Researcher: The target is an EnvC family murein hydrolase activator from an unclassified Cupriavidus, possibly a single domain of it: SASRPPASSIRLQWPADGRVTAGFSPPASKGLSIAVPANGTVRAAAAGRAIHVGNLRGYGMLVIVKHSDDWLTVYGNLDQPLVTEGAQVSAGQDVGRMGASPSELHFEVRGNGKPVDPAAYLPSRG

The starting binder is a nanobody, numbered sequentially along its chain: EVQLQASGGGLVQPGGSLRLSCAASGITIETYSMSWYRQAPGKQREVVATIDILGSAKYQDSVEGRFTISRDMAKNTVYLQMNSLKPEDTAVYFCNAERPTNPSLQYWGQGTQVTVSS

Predicted complex (target, then binder):
Amino acid sequence: SASRPPASSIRLQWPADGRVTAGFSPPASKGLSIAVPANGTVRAAAAGRAIHVGNLRGYGMLVIVKHSDDWLTVYGNLDQPLVTEGAQVSAGQDVGRMGASPSELHFEVRGNGKPVDPAAYLPSRG
Amino acid sequence: EVQLQASGGGLVQPGGSLRLSCAASGITIETYSMSWYRQAPGKQREVVATIDILGSAKYQDSVEGRFTISRDMAKNTVYLQMNSLKPEDTAVYFCNAERPTNPSLQYWGQGTQVTVSS
């Protein structure tokens, strides 16, 4: 098995395939907006545990996956979660579904509790 | 076993400052809405400040601009920095952890006394 990455770093995969429609620009945007087709699913960017599944004021329906003591990811603007709170999730596992109309996933990466630019931790899109 | 250990209270002159700490064990504060409450003698307990699981803070009007709630995830600790203290801030201060998706799942710390008196 691969060694654990350094505590200050994480490698993520894209949670959805669509175009980035808005970038990281705090305080206005603490993550990315990523286009998702109607009824499309979104995927865990890395393995971890779903530590929050439900509504949060200002974010709507969201899933939060904790990857380590230092890292978590946020999957917001969901219509429906596809995991339960406390569940282990694998990288690439569906964690949520978007609604009946095309919409945008709100995706955040949090390092040591602070929002960071997800583009720094995601692979290049070619 | 979940414990919230509040400390940092004391006697201070009007205009002074104190920093309260709430060290948590048995939970990770990252997944809880963390709040400071206070209760003056003969009064009902009231919320003073809250910080949600994503770091957004809200304050009671009477303390906004004077008090700051913050978290240190590495120490699993929540703080309340109290500046420009007034006699009406005198109370026992309690920390609280509440699950955002299940408000009935809450934990309370023991209180720490803050007394503002000349």

Where do they meet?

Modeller: Mostly on the target's strands, where Ile51, His52, Leu56, Tyr59 and Ile64 offer surface for packing, with charged Lys30, Arg57, Lys66, Glu85 and Arg110 nearby. All three binder CDR loops take part. Each structure is computed and each effect reflects a model's rating of the interface, so nothing here is measured.

Researcher: The binder's Arg99, in CDR3, forms a salt bridge with target Glu85. What does serine in place of Arg99 do?

Modeller: It is predicted to impair binding. Ser99 makes no steady contact, probably because it is short and uncharged.

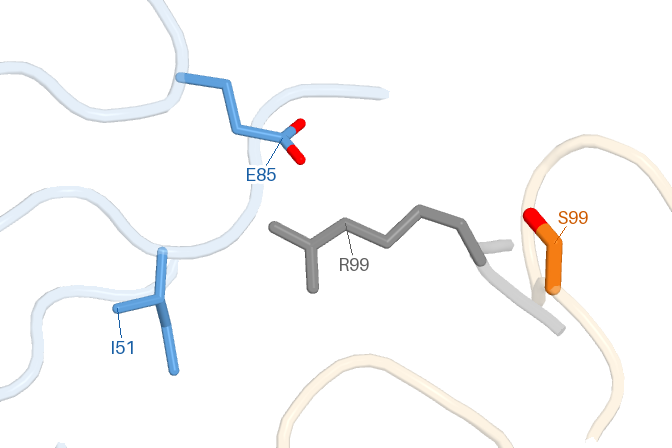
Serine in place of Arg99 near target Ile51 and Glu85, with the old side chain gray, the new one orange and target residues blue. Only one of the repeated predictions is pictured each time, with dashes for its possible hydrogen bonds; the discussion ignores those that don't recur across predictions.

Researcher: Take glutamine in place of Thr31 with isoleucine in place of Thr101. In CDR1, Thr31 rests against target Ile51, while Thr101 in CDR3 hydrogen-bonds to target Glu85.

Modeller: The pair is predicted to impair binding, and the binder has no reliable placement. Isoleucine lacks the bonding hydroxyl and glutamine is longer and more polar, but either could be responsible.

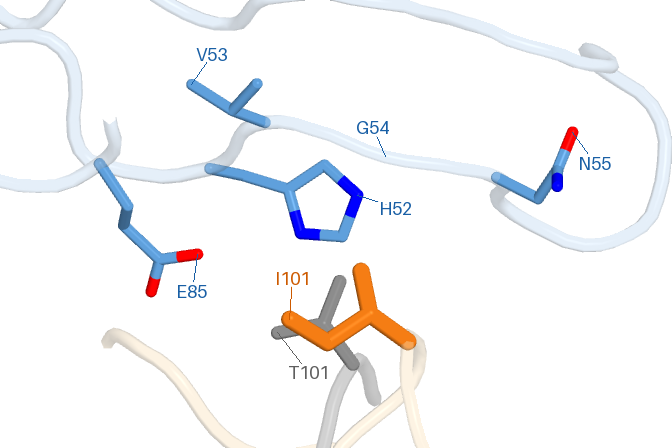
Isoleucine in place of Thr101, with target His52, Asn55 and Glu85.

Researcher: Glu30 in CDR1 forms a salt bridge with target Lys66. How about aspartate in place of Glu30?

Modeller: Predicted binding is essentially unchanged, so glutamate stays. Aspartate keeps the bridge, suggesting that a shorter reach suffices.

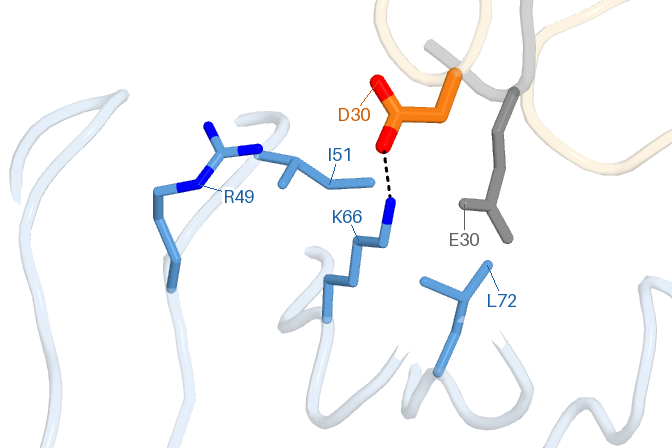
Aspartate in place of Glu30, with target Ile51 and Lys66.

Researcher: And arginine in place of Lys58, a CDR2 residue lying near the similarly positive target Arg57?

Modeller: This variant is predicted to improve binding and becomes the current lead. The like charges remain close, but Arg58 also packs against Arg57. Arginines can stack their flat guanidinium groups, which may explain the gain.

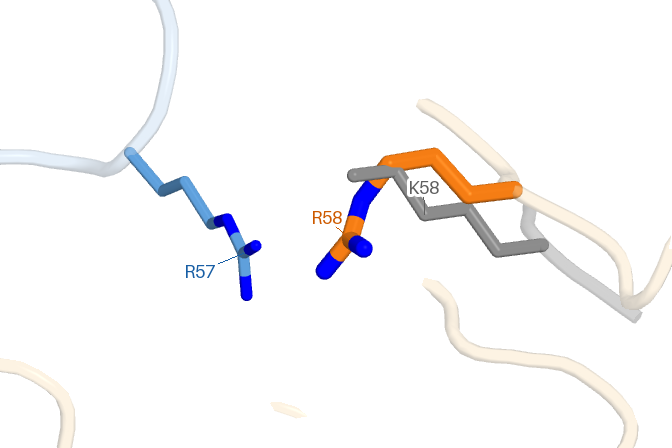
Arginine in place of Lys58, beside target Arg57.

Researcher: In this lead, Glu30 touches target Ile51 and Lys66 as well as forming its bridge. What about arginine in place of Glu30?

Modeller: That is predicted to impair binding. The packing and bridge disappear, and a positive charge now sits near Lys66, where repulsion is likely.

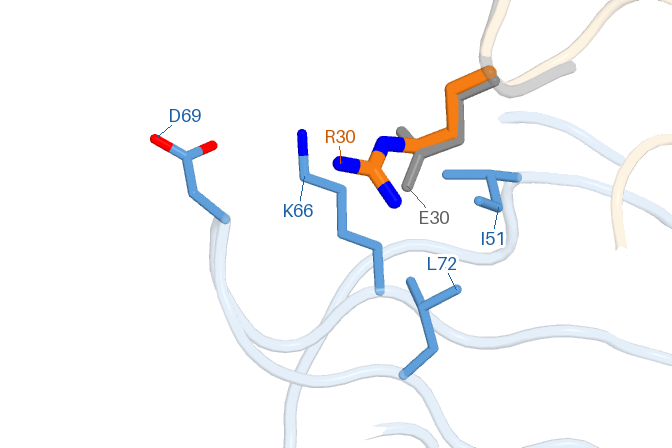
Arginine in place of Glu30, with target Ile51, Lys66 and Asp69.

Researcher: Ile53 in CDR2 nestles against target His52, Leu56 and Ile64. Suppose we have aspartate in place of Ile53.

Modeller: The replacement is predicted to impair binding severely, leaving the pose uncertain. Burying a charge against this largely nonpolar patch is probably costly.

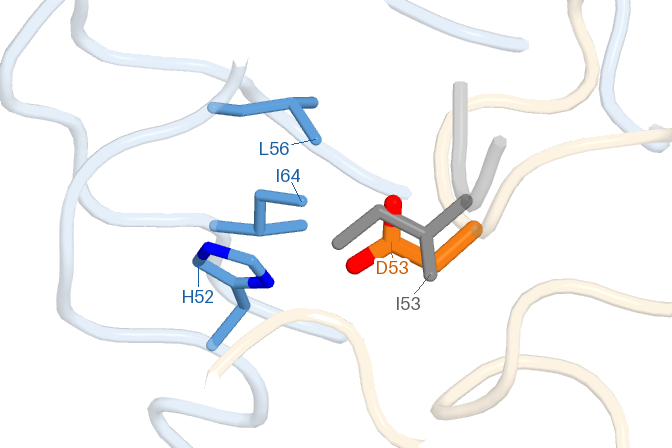
Aspartate in place of Ile53, with target His52, Leu56 and Ile64.

Researcher: What of valine in place of Arg99, the salt-bridge partner of target Glu85?

Modeller: Valine is predicted to impair binding greatly, and no dependable pose emerges. Like serine, it cannot pair with Glu85, which suggests that arginine's charge and reach matter.

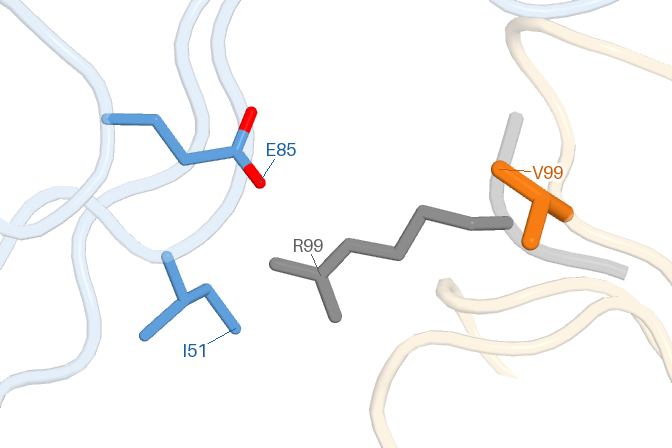
Valine in place of Arg99, with target Ile51 and Glu85.

Researcher: Glu98 in CDR3 has no steady contact with the target. What happens with isoleucine in place of Glu98?

Modeller: It is predicted to improve binding, making this the current lead, with Arg58 retained. Ile98 has no lasting contact either, so the contacts don't explain the gain.

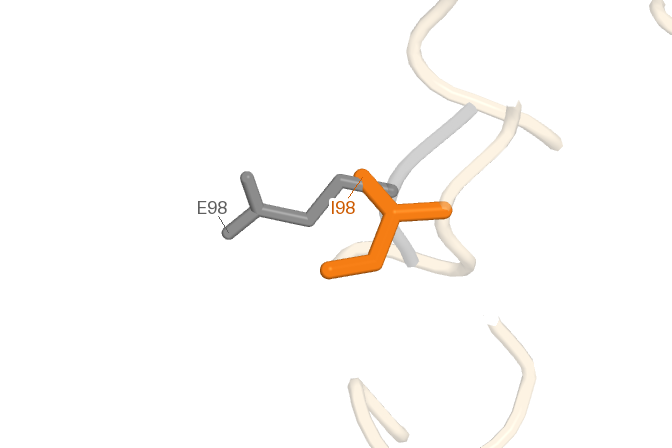
Isoleucine in place of Glu98, with no target residue close enough to show.

Researcher: Pro100 in CDR3 just grazes target His52. How does tyrosine in place of Pro100 fare?

Modeller: The variant is predicted to impair binding. Tyr100 lies against target His52, Asn55 and Leu56, but the binder's Thr101 stops packing on Glu85. The larger ring, or the loss of proline's rigidity, may shift the loop.

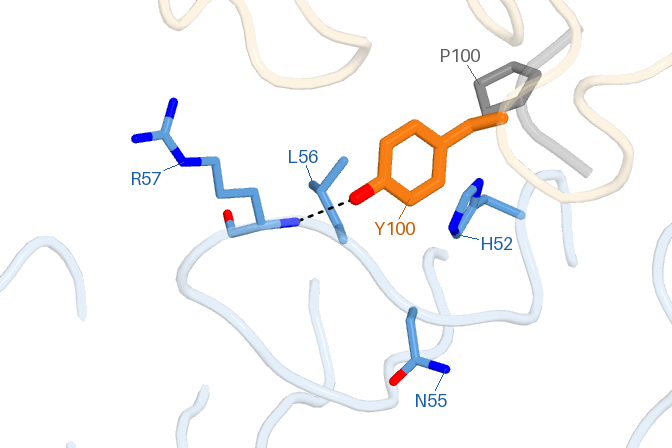
Tyrosine in place of Pro100, with target His52, Asn55 and Leu56.

Researcher: Consider arginine in place of Ile98, which has no steady target partner.

Modeller: Predicted binding holds about level, and isoleucine stays. Arg98 finds no partner, while Thr101 loses its hydrogen bond and packing with target Glu85. Since both residues fare similarly, removing glutamate may be what helps here.

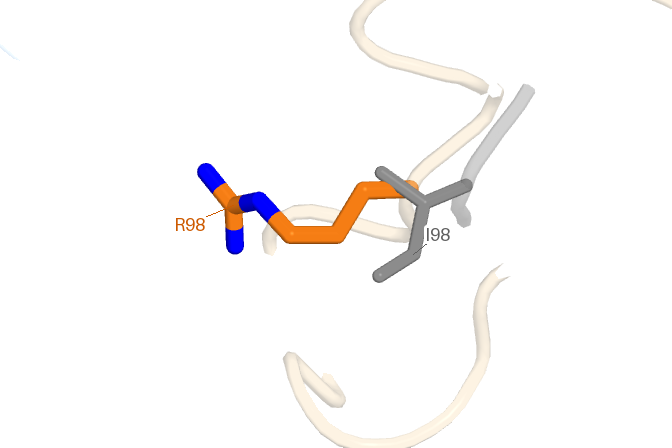
Arginine in place of Ile98, with no target residue close enough to show.

Researcher: Now combine aspartate in place of Arg58 with tyrosine in place of Pro100. Arg58 lies against target Arg57, and Pro100 brushes target His52.

Modeller: Together they are predicted to impair binding sharply, with no trustworthy pose. Tyrosine alone costs less, so aspartate probably adds to the harm, although its charge complements Arg57. Packing there may matter more than charge.

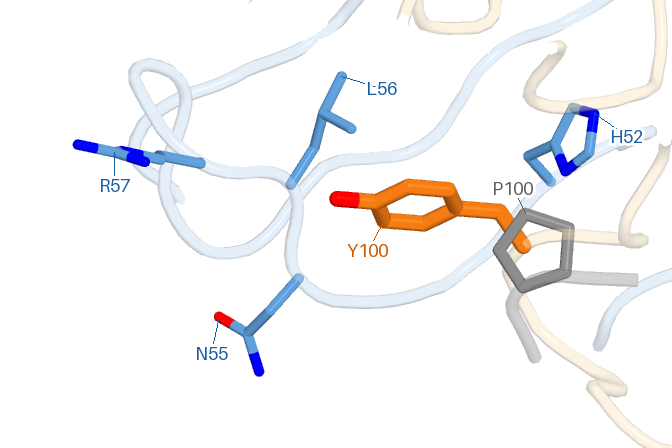
Tyrosine in place of Pro100, with target His52, Asn55, Leu56 and Arg57.

Researcher: Leu54 in CDR2 fits among target Leu56, Tyr59, Ile64, Val74 and Arg110, with a backbone hydrogen bond to Arg110. What about glycine in place of Leu54?

Modeller: Glycine is predicted to impair binding heavily, and the binder's position becomes unclear. Removing the side chain presumably empties that pocket and loosens the loop.

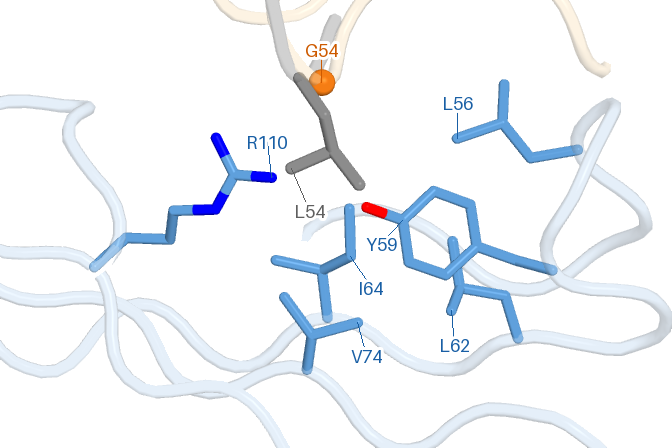
Glycine in place of Leu54, overlaid on the earlier pose, with target Leu56, Tyr59, Ile64, Val74 and Arg110.

Researcher: And leucine in place of Glu30, which touches target Ile51 and bridges to Lys66?

Modeller: There is no clear change in predicted binding, so the current lead stands. Leu30 loses the bridge but packs against both residues. Nonpolar contact seems able to substitute for charge pairing here.

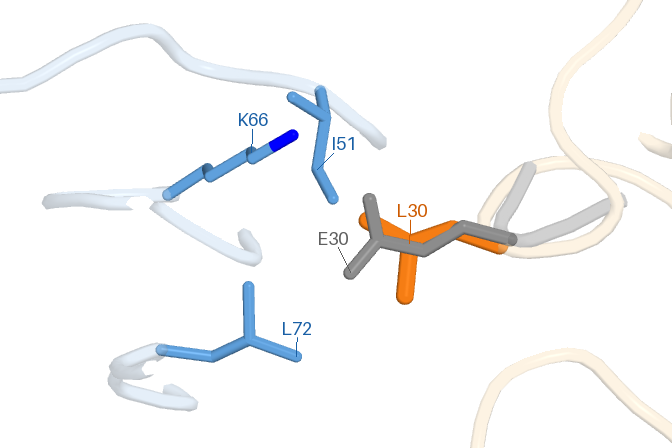
Leucine in place of Glu30, with target Ile51, Lys66 and Leu72.

Researcher: Take valine in place of Thr31 with serine in place of Thr101. Thr31 touches target Ile51, and Thr101 both packs against and hydrogen-bonds to target Glu85.

Modeller: This pair is predicted to improve binding and joins Arg58 and Ile98 in the current lead. Val31 keeps the Ile51 contact, and Ser101 keeps the hydrogen bond without the packing. Valine may suit a nonpolar neighbour while serine preserves the hydroxyl, but neither can be credited alone.

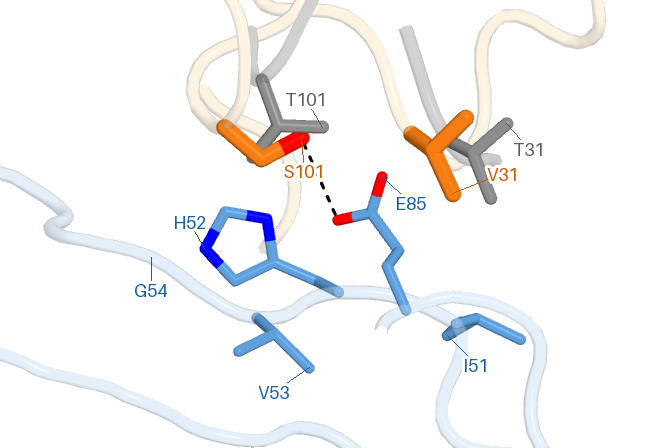
Valine in place of Thr31 and serine in place of Thr101, with target Ile51, His52 and Glu85.

Researcher: What about aspartate in place of Glu30 with glutamine in place of Ser56? Glu30 packs against target Ile51 and Lys66 and bridges to the latter, while Ser56 in CDR2 hydrogen-bonds to target Lys30.

Modeller: The combination is predicted to impair binding substantially. Asp30 keeps the bridge but loses the packing. Gln56 leaves Lys30, bonding to the backbone of target Arg57 and touching Tyr59. Aspartate alone is neutral in the starting design, so glutamine is the likelier cause, though it is never tried separately.

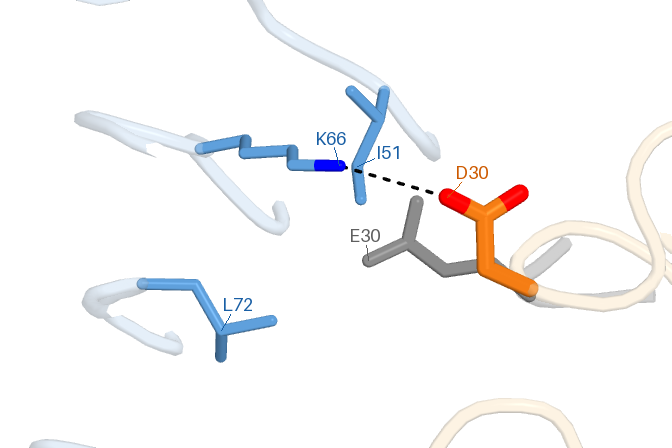
Aspartate in place of Glu30, with target Ile51, Lys66 and Leu72.

Researcher: Leu54 sits in the pocket by target Leu56, Tyr59, Ile64, Val74 and Arg110. How about phenylalanine in place of Leu54?

Modeller: The ring is predicted to impair binding markedly. It keeps most of that packing but loses Tyr59 and the backbone bond to Arg110. The binder's Glu30 also stops packing against Ile51, and Arg58 against Arg57, so the extra bulk probably displaces the binder.

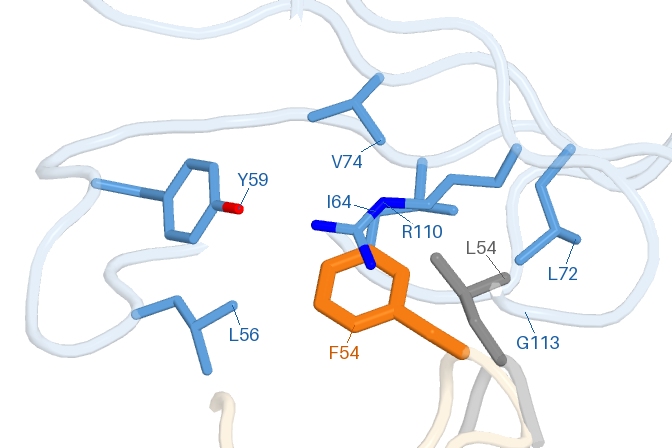
Phenylalanine in place of Leu54, with the old binder overlaid on the new pose, among target Leu56, Tyr59, Ile64, Val74 and Arg110.

Researcher: And alanine in place of Leu54, in that same pocket?

Modeller: Alanine is predicted to impair binding severely, with no convincing pose. A methyl group is probably too small to fill the space.

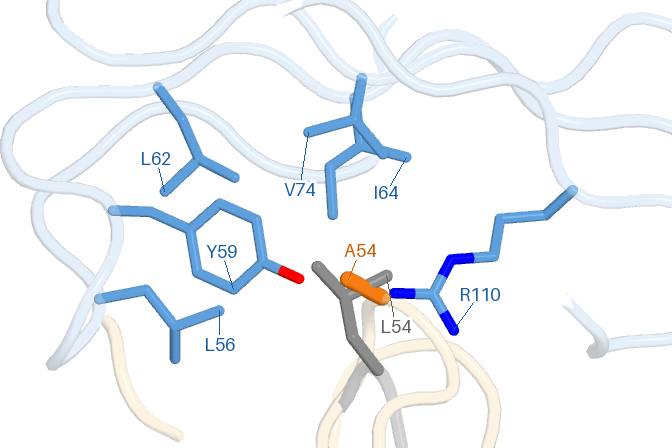
Alanine in place of Leu54, with target Leu56, Tyr59, Ile64, Val74 and Arg110.

Researcher: Which design is best overall?

Modeller: The one carrying Val31, Arg58, Ile98 and Ser101. It is predicted to bind far better than the start, with a confidently modelled interface. Its sequence is: EVQLQASGGGLVQPGGSLRLSCAASGITIEVYSMSWYRQAPGKQREVVATIDILGSARYQDSVEGRFTISRDMAKNTVYLQMNSLKPEDTAVYFCNAIRPSNPSLQYWGQGTQVTVSS

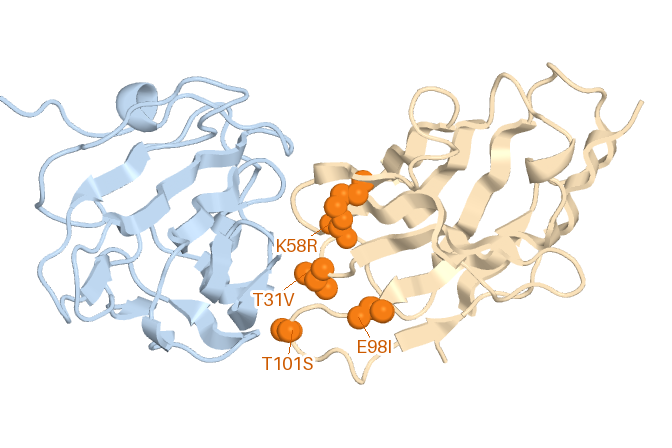
The final complex, with the target pale blue, the binder pale orange and the changed side chains as orange spheres.

Researcher: So what does this target want from a binder?

Modeller: The predictions favor a nonpolar CDR2 core, with Ile53 against target His52, Leu56 and Ile64, and Leu54 filling the pocket by Tyr59, Val74 and Arg110. Around it, they favor Arg58 against target Arg57, Ser56 by target Lys30, and Arg99 paired with target Glu85 beside a compact Pro100. Val31 on target Ile51 and Ser101 bonding to Glu85 are favored as a pair. Binder position 30 accepts an acid or leucine, and position 98 does better with isoleucine or arginine than with glutamate.

The predictions argue against a positive charge facing target Lys66, an acid at binder position 53 and probably 58, a short uncharged residue at 99, tyrosine at 100, and anything much smaller or bulkier than leucine at 54.